The starting design is a 65-residue minibinder with two helices, and its target is a syntaxin-like domain protein from Syncephalis pseudoplumigaleata.

Target sequence: MSFYDLEAGLSAGASTPANALRSGLQSHDPAYTELISRIQTRVLTSNSNNTRIQRLIQRLGTHNDSPKNHDELHTLLEETHKLVCDTMADIKRLGSFPGKTPQEMKARKVEQQRLSRDYQMVIDKFKGAQQFAAERLQTLKIRAEAQHKLNANIRLQQVMENDITFNESMIQQRDE

Starting design: MSSSSSSDDDDVEYELRFAYRLARFIARTFSFLADDDDDGDGAESDRRMLRFFYRYLESLRSILD

This is the structural model for those sequences.
Amino acid sequence: MSFYDLEAGLSAGASTPANALRSGLQSHDPAYTELISRIQTRVLTSNSNNTRIQRLIQRLGTHNDSPKNHDELHTLLEETHKLVCDTMADIKRLGSFPGKTPQEMKARKVEQQRLSRDYQMVIDKFKGAQQFAAERLQTLKIRAEAQHKLNANIRLQQVMENDITFNESMIQQRDE
Amino acid sequence: MSSSSSSDDDDVEYELRFAYRLARFIARTFSFLADDDDDGDGAESDRRMLRFFYRYLESLRSILD
């Protein structure tokens, strides 16, 4: 009499209530669910930040620009960079959650591929905003260089005018 | 003896310092992102942008010094 043979059959019969097993396989992994939710939240925040970053970059060098906008831009860039780094680490951690059944493994692979694509779109938008900043930075440098030359010419003219006034004073003193 | 031309020089220095700080941050971020991916045209575009920012930083450092 082999009770282990009956236990194998009973275990198969007890697992016939697929509702409990299916619920356990899909909803019983809170670490995986939390990781997925955290990635999704960070992607949403990063996309929102990318939109605001691009608007702030568009304002650079215009009359609507201000030092306050510059501070906000730096804060958003730093926050978004951290979000991107943290999301990359979380996506790599998804590899430690392979699933137990062939159906669960396939479903998790599809979900992870979708999140990786969403993350890549965040990266592409972030790079796009930085490339847009390159155009604005070039314009700022050109304007600042032109203003620097203008200021230097004004100072030179003021020095030359002071020299003329001094020479006129010396001439007047001599006439006396 | 107040001169408004001194205020104009401060505005130019502020804008150049802001541009330098922003370009340095972007160069660091782009370097990190470029190391992570190697997709043909995307990788070449990333390297071109990195060269732009490094040259930009070098040019600004020369002006600010």

The binder's first helix lays Phe18, Leu22 and Phe25 against the target's His70, His74 and Leu77, while its second runs along the target from Lys127 to Glu145. All structures and binding outcomes here are computed, and none has been tested experimentally. Below, edited residues are the binder's, and the residues they touch are the target's.

Thr29 rests on His81, Phe126 and Gln130, and Ile63 on Glu145. Is Thr29→Ser/Ile63→Leu favourable or unfavourable for binding?

Prediction: Favourable, and both edits are kept. Ser29 hydrogen-bonds to His81 and Gln130, while Leu63 still meets Glu145. Dropping a methyl group may let the hydroxyl settle between polar partners, though neither edit is tested alone.

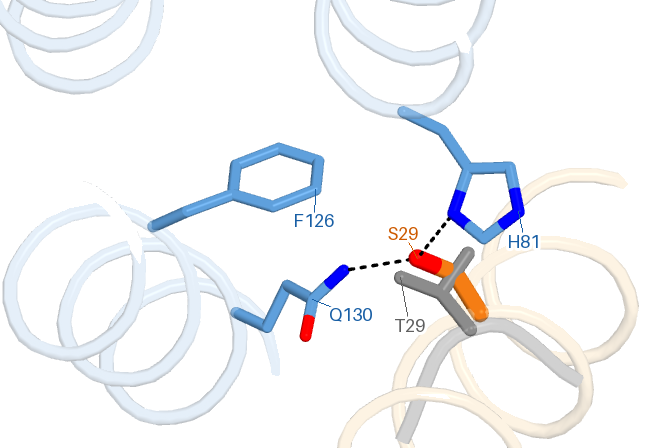
Thr29→Ser beside His81, Phe126 and Gln130, with the old side chain gray, the new one orange and target residues blue. Here and below, any dashes link polar atoms that lie close in one sampled model; the discussion ignores those that don't recur across predictions.

Ser29 bonds to His81 and Gln130, and Phe32 lies on His81 and Cys85. If I introduce Ser29→Glu/Phe32→Tyr, does binding go down?

Prediction: Yes, it drops sharply, and no reliable pose emerges. A long, charged glutamate may not fit where serine does.

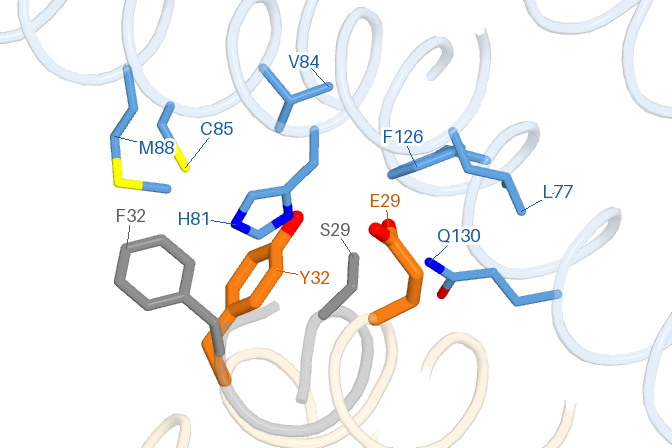
Ser29→Glu/Phe32→Tyr overlaid on the earlier pose, near His81, Cys85 and Gln130.

Ser6 and Ser7 have no lasting partners, while Phe30 covers Lys127, Gln130 and Gln131. Does Ser6→Asp/Ser7→Leu/Phe30→Ile raise binding?

Prediction: It doesn't; binding is flat, and as with every tie, the edits are dropped. Ile30 only grazes Gln130, so the ring seems dispensable.

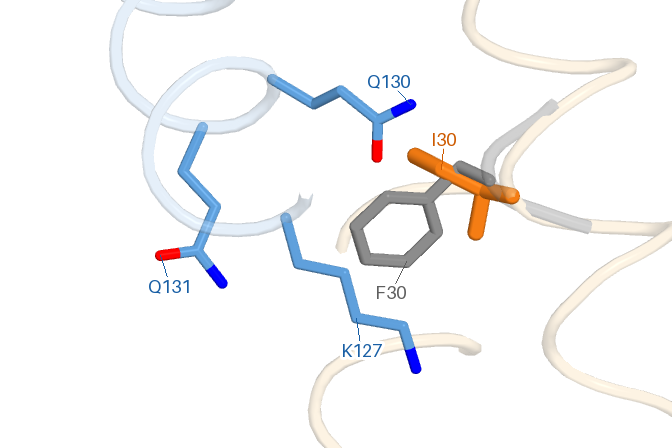
Phe30→Ile beside Lys127, Gln130 and Gln131.

Glu15 forms a salt bridge with Arg143, Phe53 touches Ala134, and Tyr56 contacts Lys141 and Leu137, hydrogen-bonding to the latter's backbone. If the best design so far acquires Glu15→Ile/Phe53→Leu/Tyr56→Leu, which way does binding move?

Prediction: Upward, most likely, and all three edits carry forward. Ile15 and Leu53 make only light contact, and Leu56 meets Gln138. The binder's Leu16 and Ala19 now reach Lys141 and Leu137, so shedding two rings may let the first helix sit closer.

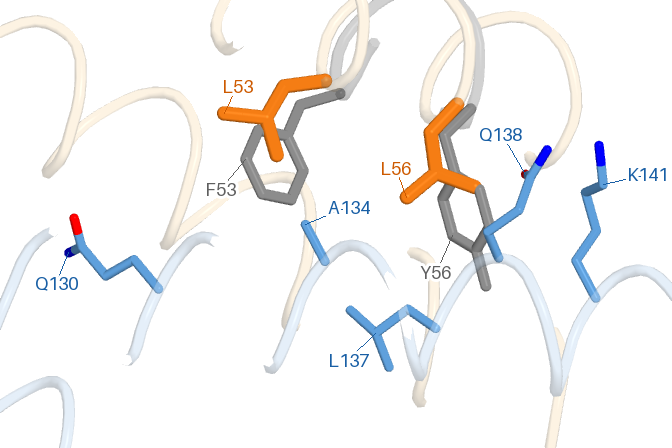
Tyr56→Leu/Phe53→Leu near Ala134, Leu137, Gln138 and Lys141.

Asp9 pairs with Asn151 and Arg155, Ser29 with His81 and Gln130, and Phe30 leans on Lys127 and Gln130. How does Asp9→Tyr/Ser29→Trp/Phe30→Leu change binding?

Prediction: It erodes binding severely, leaving no trustworthy pose. Crowding by tryptophan at 29 is a plausible cause, though the other edits may contribute.

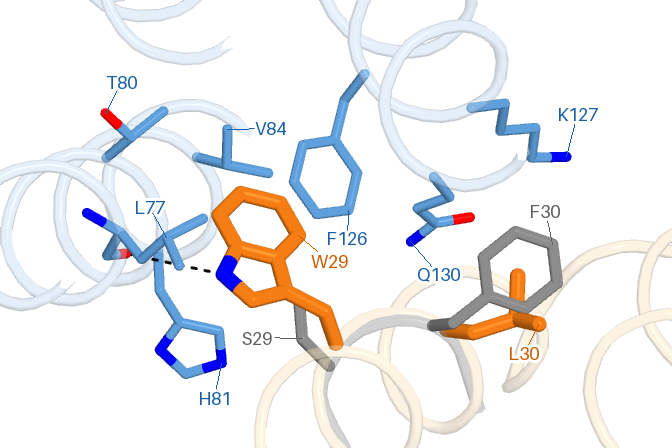
Ser29→Trp/Phe30→Leu near His81, Phe126, Lys127 and Gln130.

Tyr14 touches Pro67 and hydrogen-bonds to His70, and Leu56 sits on Gln138. Is Tyr14→Trp/Leu56→Tyr favourable or unfavourable?

Prediction: Unfavourable. Trp14 loses His70. Tyr56 regains its backbone bond, but the binder's Leu16 and Ala19 lose Lys141 and Leu137, consistent with the ring holding the first helix away.

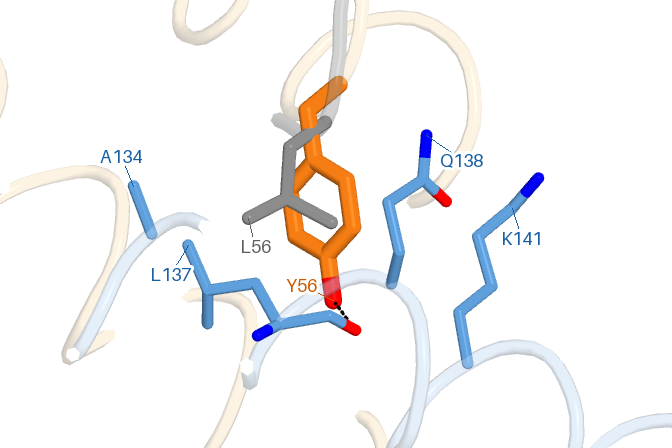
Leu56→Tyr among Ala134, Leu137, Gln138 and Lys141.

Ser5 has no regular partner, and Ile26 touches Leu77 and Gln130. If I introduce Ser5→Glu/Ile26→Leu, does binding go down?

Prediction: No, it holds steady. Glu5 reaches Arg155, and Leu26 trades Leu77 for Ala133 and Ala134, apparently an even exchange.

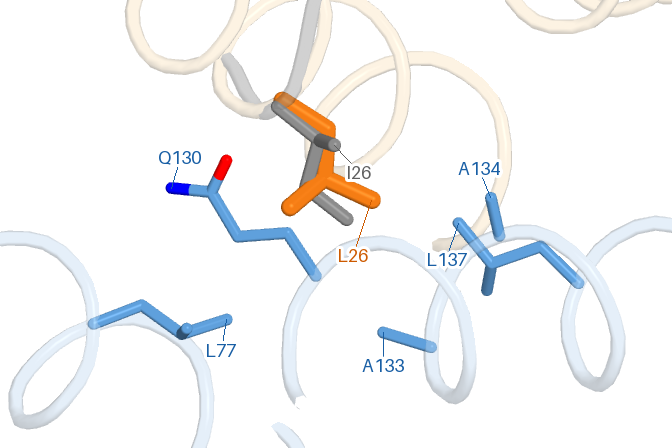
Ile26→Leu near Leu77, Gln130, Ala133 and Ala134.

Arg21 brushes His74, Leu53 brushes Ala134, and Leu63 lies on Lys141 and Glu145. Does Arg21→Phe/Leu53→Ile/Leu63→Met raise binding?

Prediction: It doesn't; binding stays level. Phe21 finds no stable partner, while Ile53 and Met63 repeat the old contacts, so little changes at the interface.

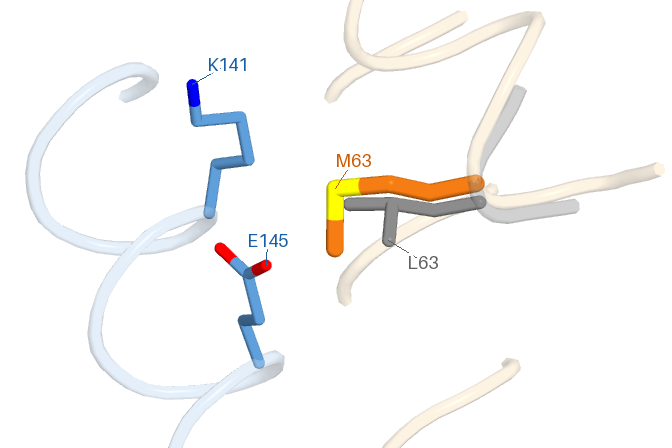
Leu63→Met beside Lys141 and Glu145.

Ser29 bridges His81 and Gln130, Phe52 covers Ala134, Glu135 and Gln138, and the binder's Leu60 rests on Lys141. With Ser29→His/Phe52→Tyr/Leu60→Ser, which way does binding move?

Prediction: Steeply downward, most likely. His29 loses both hydrogen bonds, Tyr52 keeps only Ala134, and Ser60 hardly reaches Lys141. All three weaken contacts, but this again suggests little room at 29.

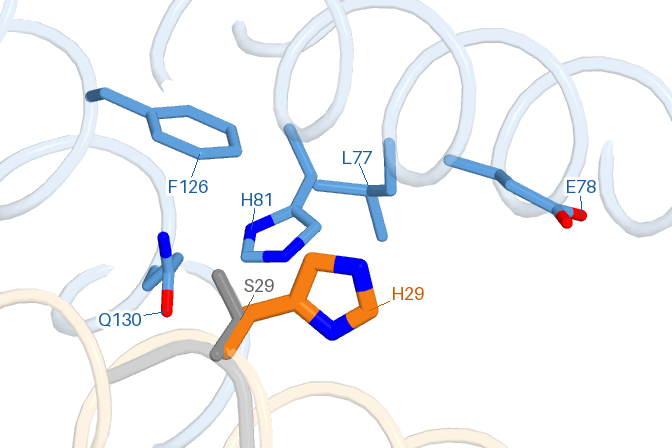
Ser29→His near His81, Phe126 and Gln130.

Asp9 hydrogen-bonds to Asn151 and forms a salt bridge with Arg155, while Leu33 meets Phe126 and Lys127. How does Asp9→His/Leu33→Ile change binding?

Prediction: It leaves binding as is. His9 gives up both polar links, and Ile33 adds Val84 and Ile123. Either those links matter little or the extra hydrophobic contact compensates.

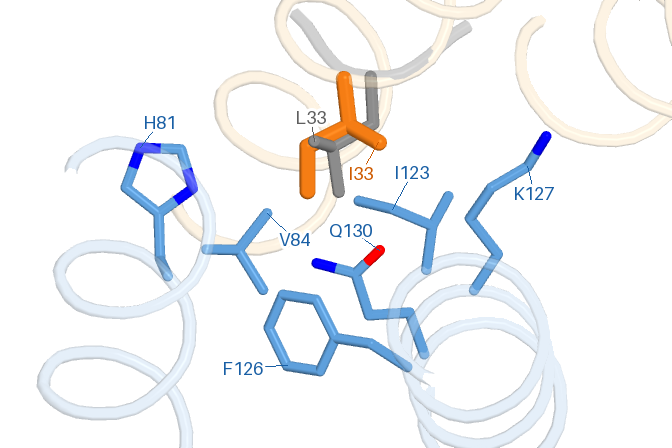
Leu33→Ile among Val84, Ile123, Phe126 and Lys127.

Asp8 skims Asn151, and Ile26 spans Leu77 and Gln130. Is Asp8→Glu/Ile26→Tyr favourable or unfavourable?

Prediction: Strongly unfavourable. Glu8 remains peripheral, Tyr26 keeps only Gln130, and the binder's Ala19 and Phe52 each lose a partner. Since leucine is tolerated at 26, tyrosine is probably too bulky.

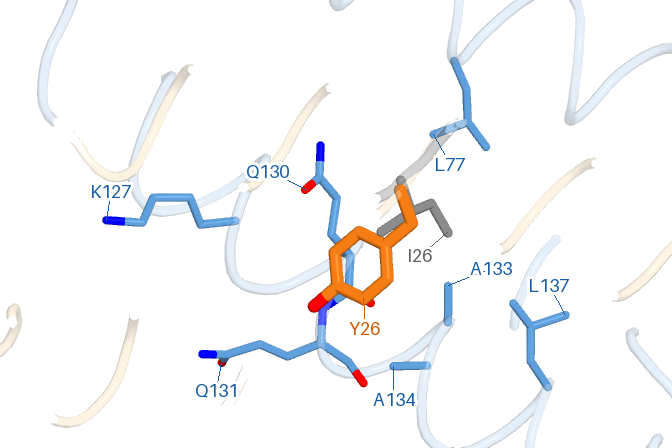
Ile26→Tyr near Leu77, Gln130, Ala133 and Leu137.

Ala19 touches Leu137, and Phe30 touches Lys127 and Gln130. If I introduce Ala19→Leu/Phe30→Tyr, does binding go down?

Prediction: No, it holds. Leu19 adds Leu140 and Lys141, and Tyr30 hydrogen-bonds to Gln131. Contacts lost by the binder's Val12 and Leu16 may cancel these gains.

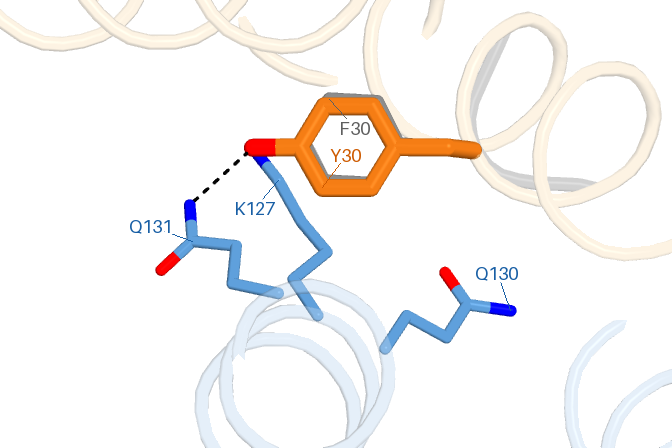
Phe30→Tyr beside Lys127, Gln130 and Gln131.

Phe18 nestles against the target's Leu60, His70 and Leu140, while the binder's own Leu60 meets Lys141. Does Phe18→Arg/Leu60→Gln raise binding?

Prediction: It doesn't; it lowers it. Gln60 keeps Lys141. Arg18 forms a salt bridge with Asp71 and bonds to Pro67's backbone but abandons both leucines, and the binder's Tyr14 loses His70. The polar gains probably cannot repay the lost hydrophobic contact.

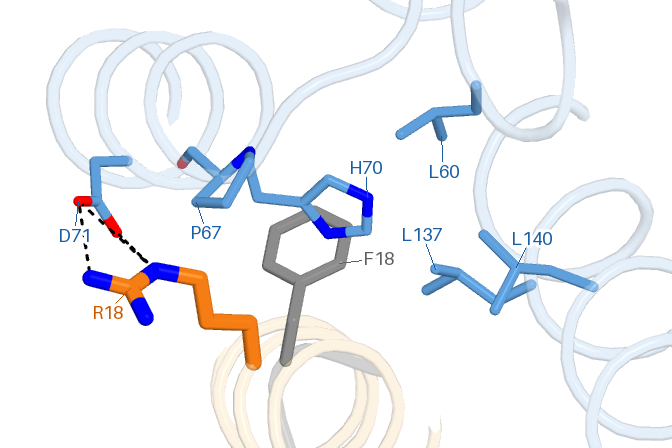
Phe18→Arg near the target's Leu60, Pro67, His70, Asp71 and Leu140.

Leu22 contacts Leu73, His74, Leu77 and Leu137, and Phe25 contacts Leu77, Glu78 and His81. With Leu22→Phe/Phe25→His, which way does binding move?

Prediction: Probably nowhere. Phe22 keeps the same partners, and His25 leaves His81 but hydrogen-bonds to His74 and Glu78. This partly polar patch seems to accept either ring at 25.

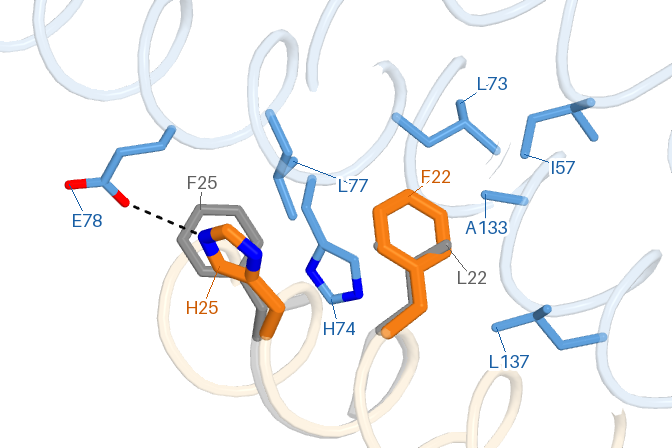
Leu22→Phe/Phe25→His near Leu73, His74, Leu77, Glu78 and Leu137.

Met1 makes no lasting contact, Leu16 meets Lys141 and Ala144, and Phe32 meets His81 and Cys85. How does Met1→Gln/Leu16→Ile/Phe32→Tyr change binding?

Prediction: It makes no real difference, and the contacts persist. With Tyr32 tolerated here, Glu29 is the likelier cause of their earlier joint loss.

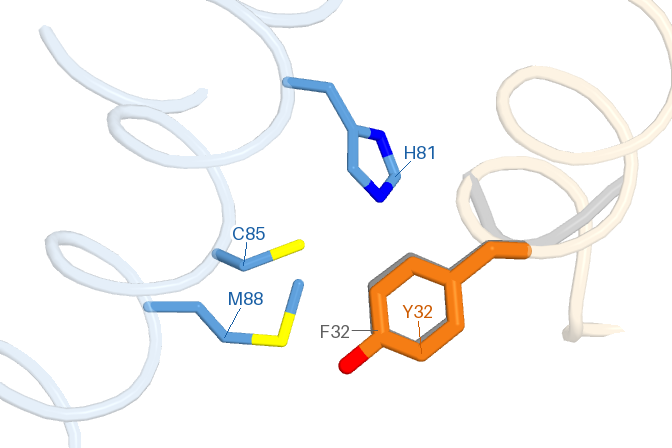
Phe32→Tyr beside His81, Cys85 and Met88.

Asp8 grazes Asn151, Phe32 covers His81 and Cys85, and Asp36, in the loop, has no steady partner. Is Asp8→Ser/Phe32→Pro/Asp36→Asn favourable or unfavourable?

Prediction: Neither; it looks neutral. Ser8 hydrogen-bonds to Asn151, while Pro32 and Asn36 only skim the target. Proline usually disrupts helices, but may be tolerated this near the helix's end.

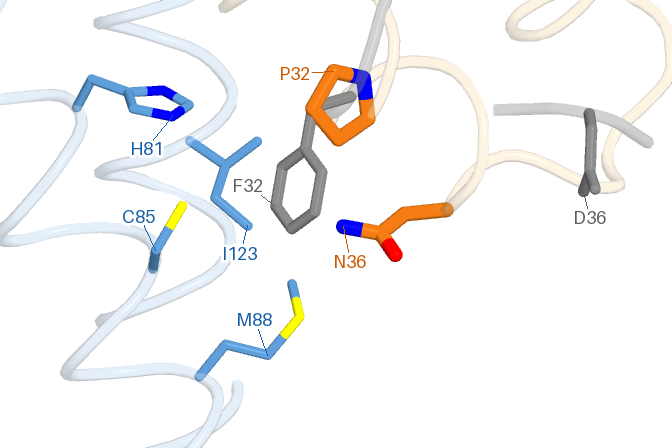
Phe32→Pro/Asp36→Asn near His81, Cys85, Met88 and Ile123.

Val12 touches Ala144 and Gln147; Leu22 touches Leu73, His74, Leu77 and Leu137; Phe30 touches Lys127 and Gln130. If I introduce Val12→Ile/Leu22→Ile/Phe30→Tyr, does binding go down?

Prediction: No, it stays about the same. Ile12 swaps Ala144 for His148, Ile22 loses Leu73, and Tyr30 again bonds to Gln131. These small trades seem to balance.

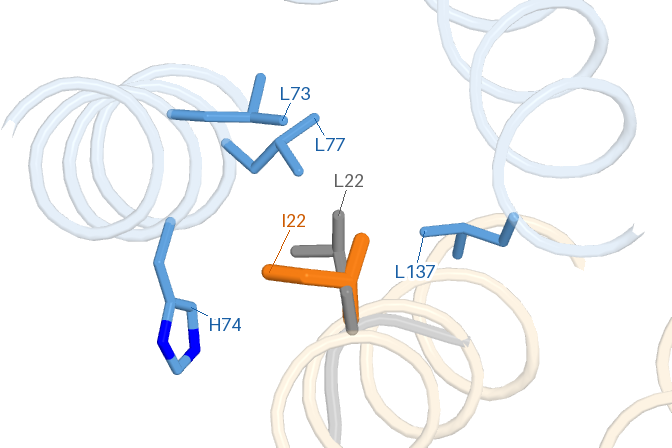
Leu22→Ile among Leu73, His74, Leu77 and Leu137.

Leu22 has those same partners, Asp35 brushes Lys127, and Met49 lies on Gln131. Does Leu22→Ile/Asp35→Ser/Met49→Phe raise binding?

Prediction: It doesn't; binding is flat. Ile22 again misses Leu73, Ser35 loses touch, and Phe49 adds Ala134. Hydrophobic character seems to matter more than exact shape at 22.

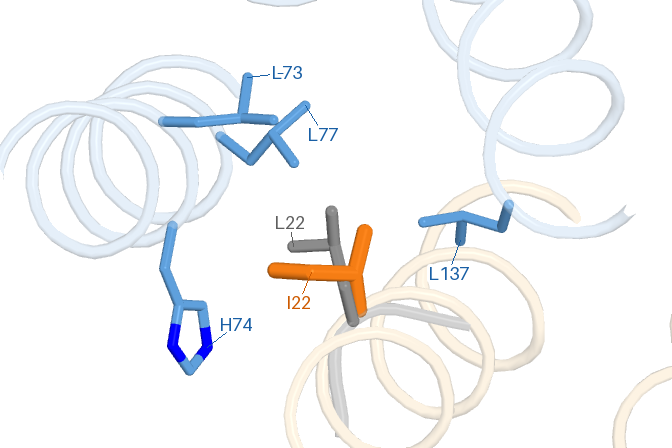
Leu22→Ile beside Leu73, His74, Leu77 and Leu137.

The best design overall carries Glu15→Ile/Thr29→Ser/Phe53→Leu/Tyr56→Leu/Ile63→Leu. It is predicted to bind far better than the start, with a confidently modelled interface.

Final design: MSSSSSSDDDDVEYILRFAYRLARFIARSFSFLADDDDDGDGAESDRRMLRFLYRLLESLRSLLD

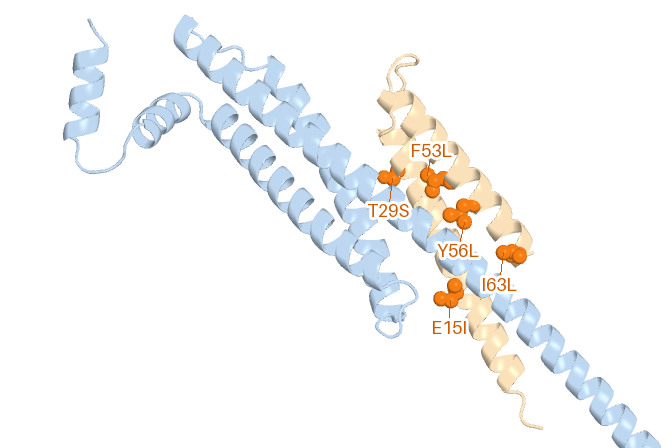
The final complex, with the target pale blue, the binder pale orange and the changed side chains as orange spheres.

The predictions favour a hydrophobic stripe on the binder's first helix: phenylalanine at 18 against the target's Leu60 and Leu140, leucine, isoleucine or phenylalanine at 22 against Leu77 and Leu137, a ring at 25, and isoleucine or leucine at 26. Position 29 appears to need a small side chain, ideally serine, hydrogen-bonding to the target's His81 and Gln130. Tyrosine at 14 supplies a bond to the target's His70. On the second helix, the predictions favour Phe52 with leucines at 53, 56, 60 and 63, along the target from Ala134 to Glu145. The binder's N-terminus and positions 30 and 32 look permissive.

Designs with large or charged residues at 29, tyrosine at 26, arginine at 18, or tryptophan at 14 with tyrosine at 56 are all predicted to bind less well, though each includes more than one edit. Overall, the models seem to reward a close fit more than added bulk or extra polar links at the rim.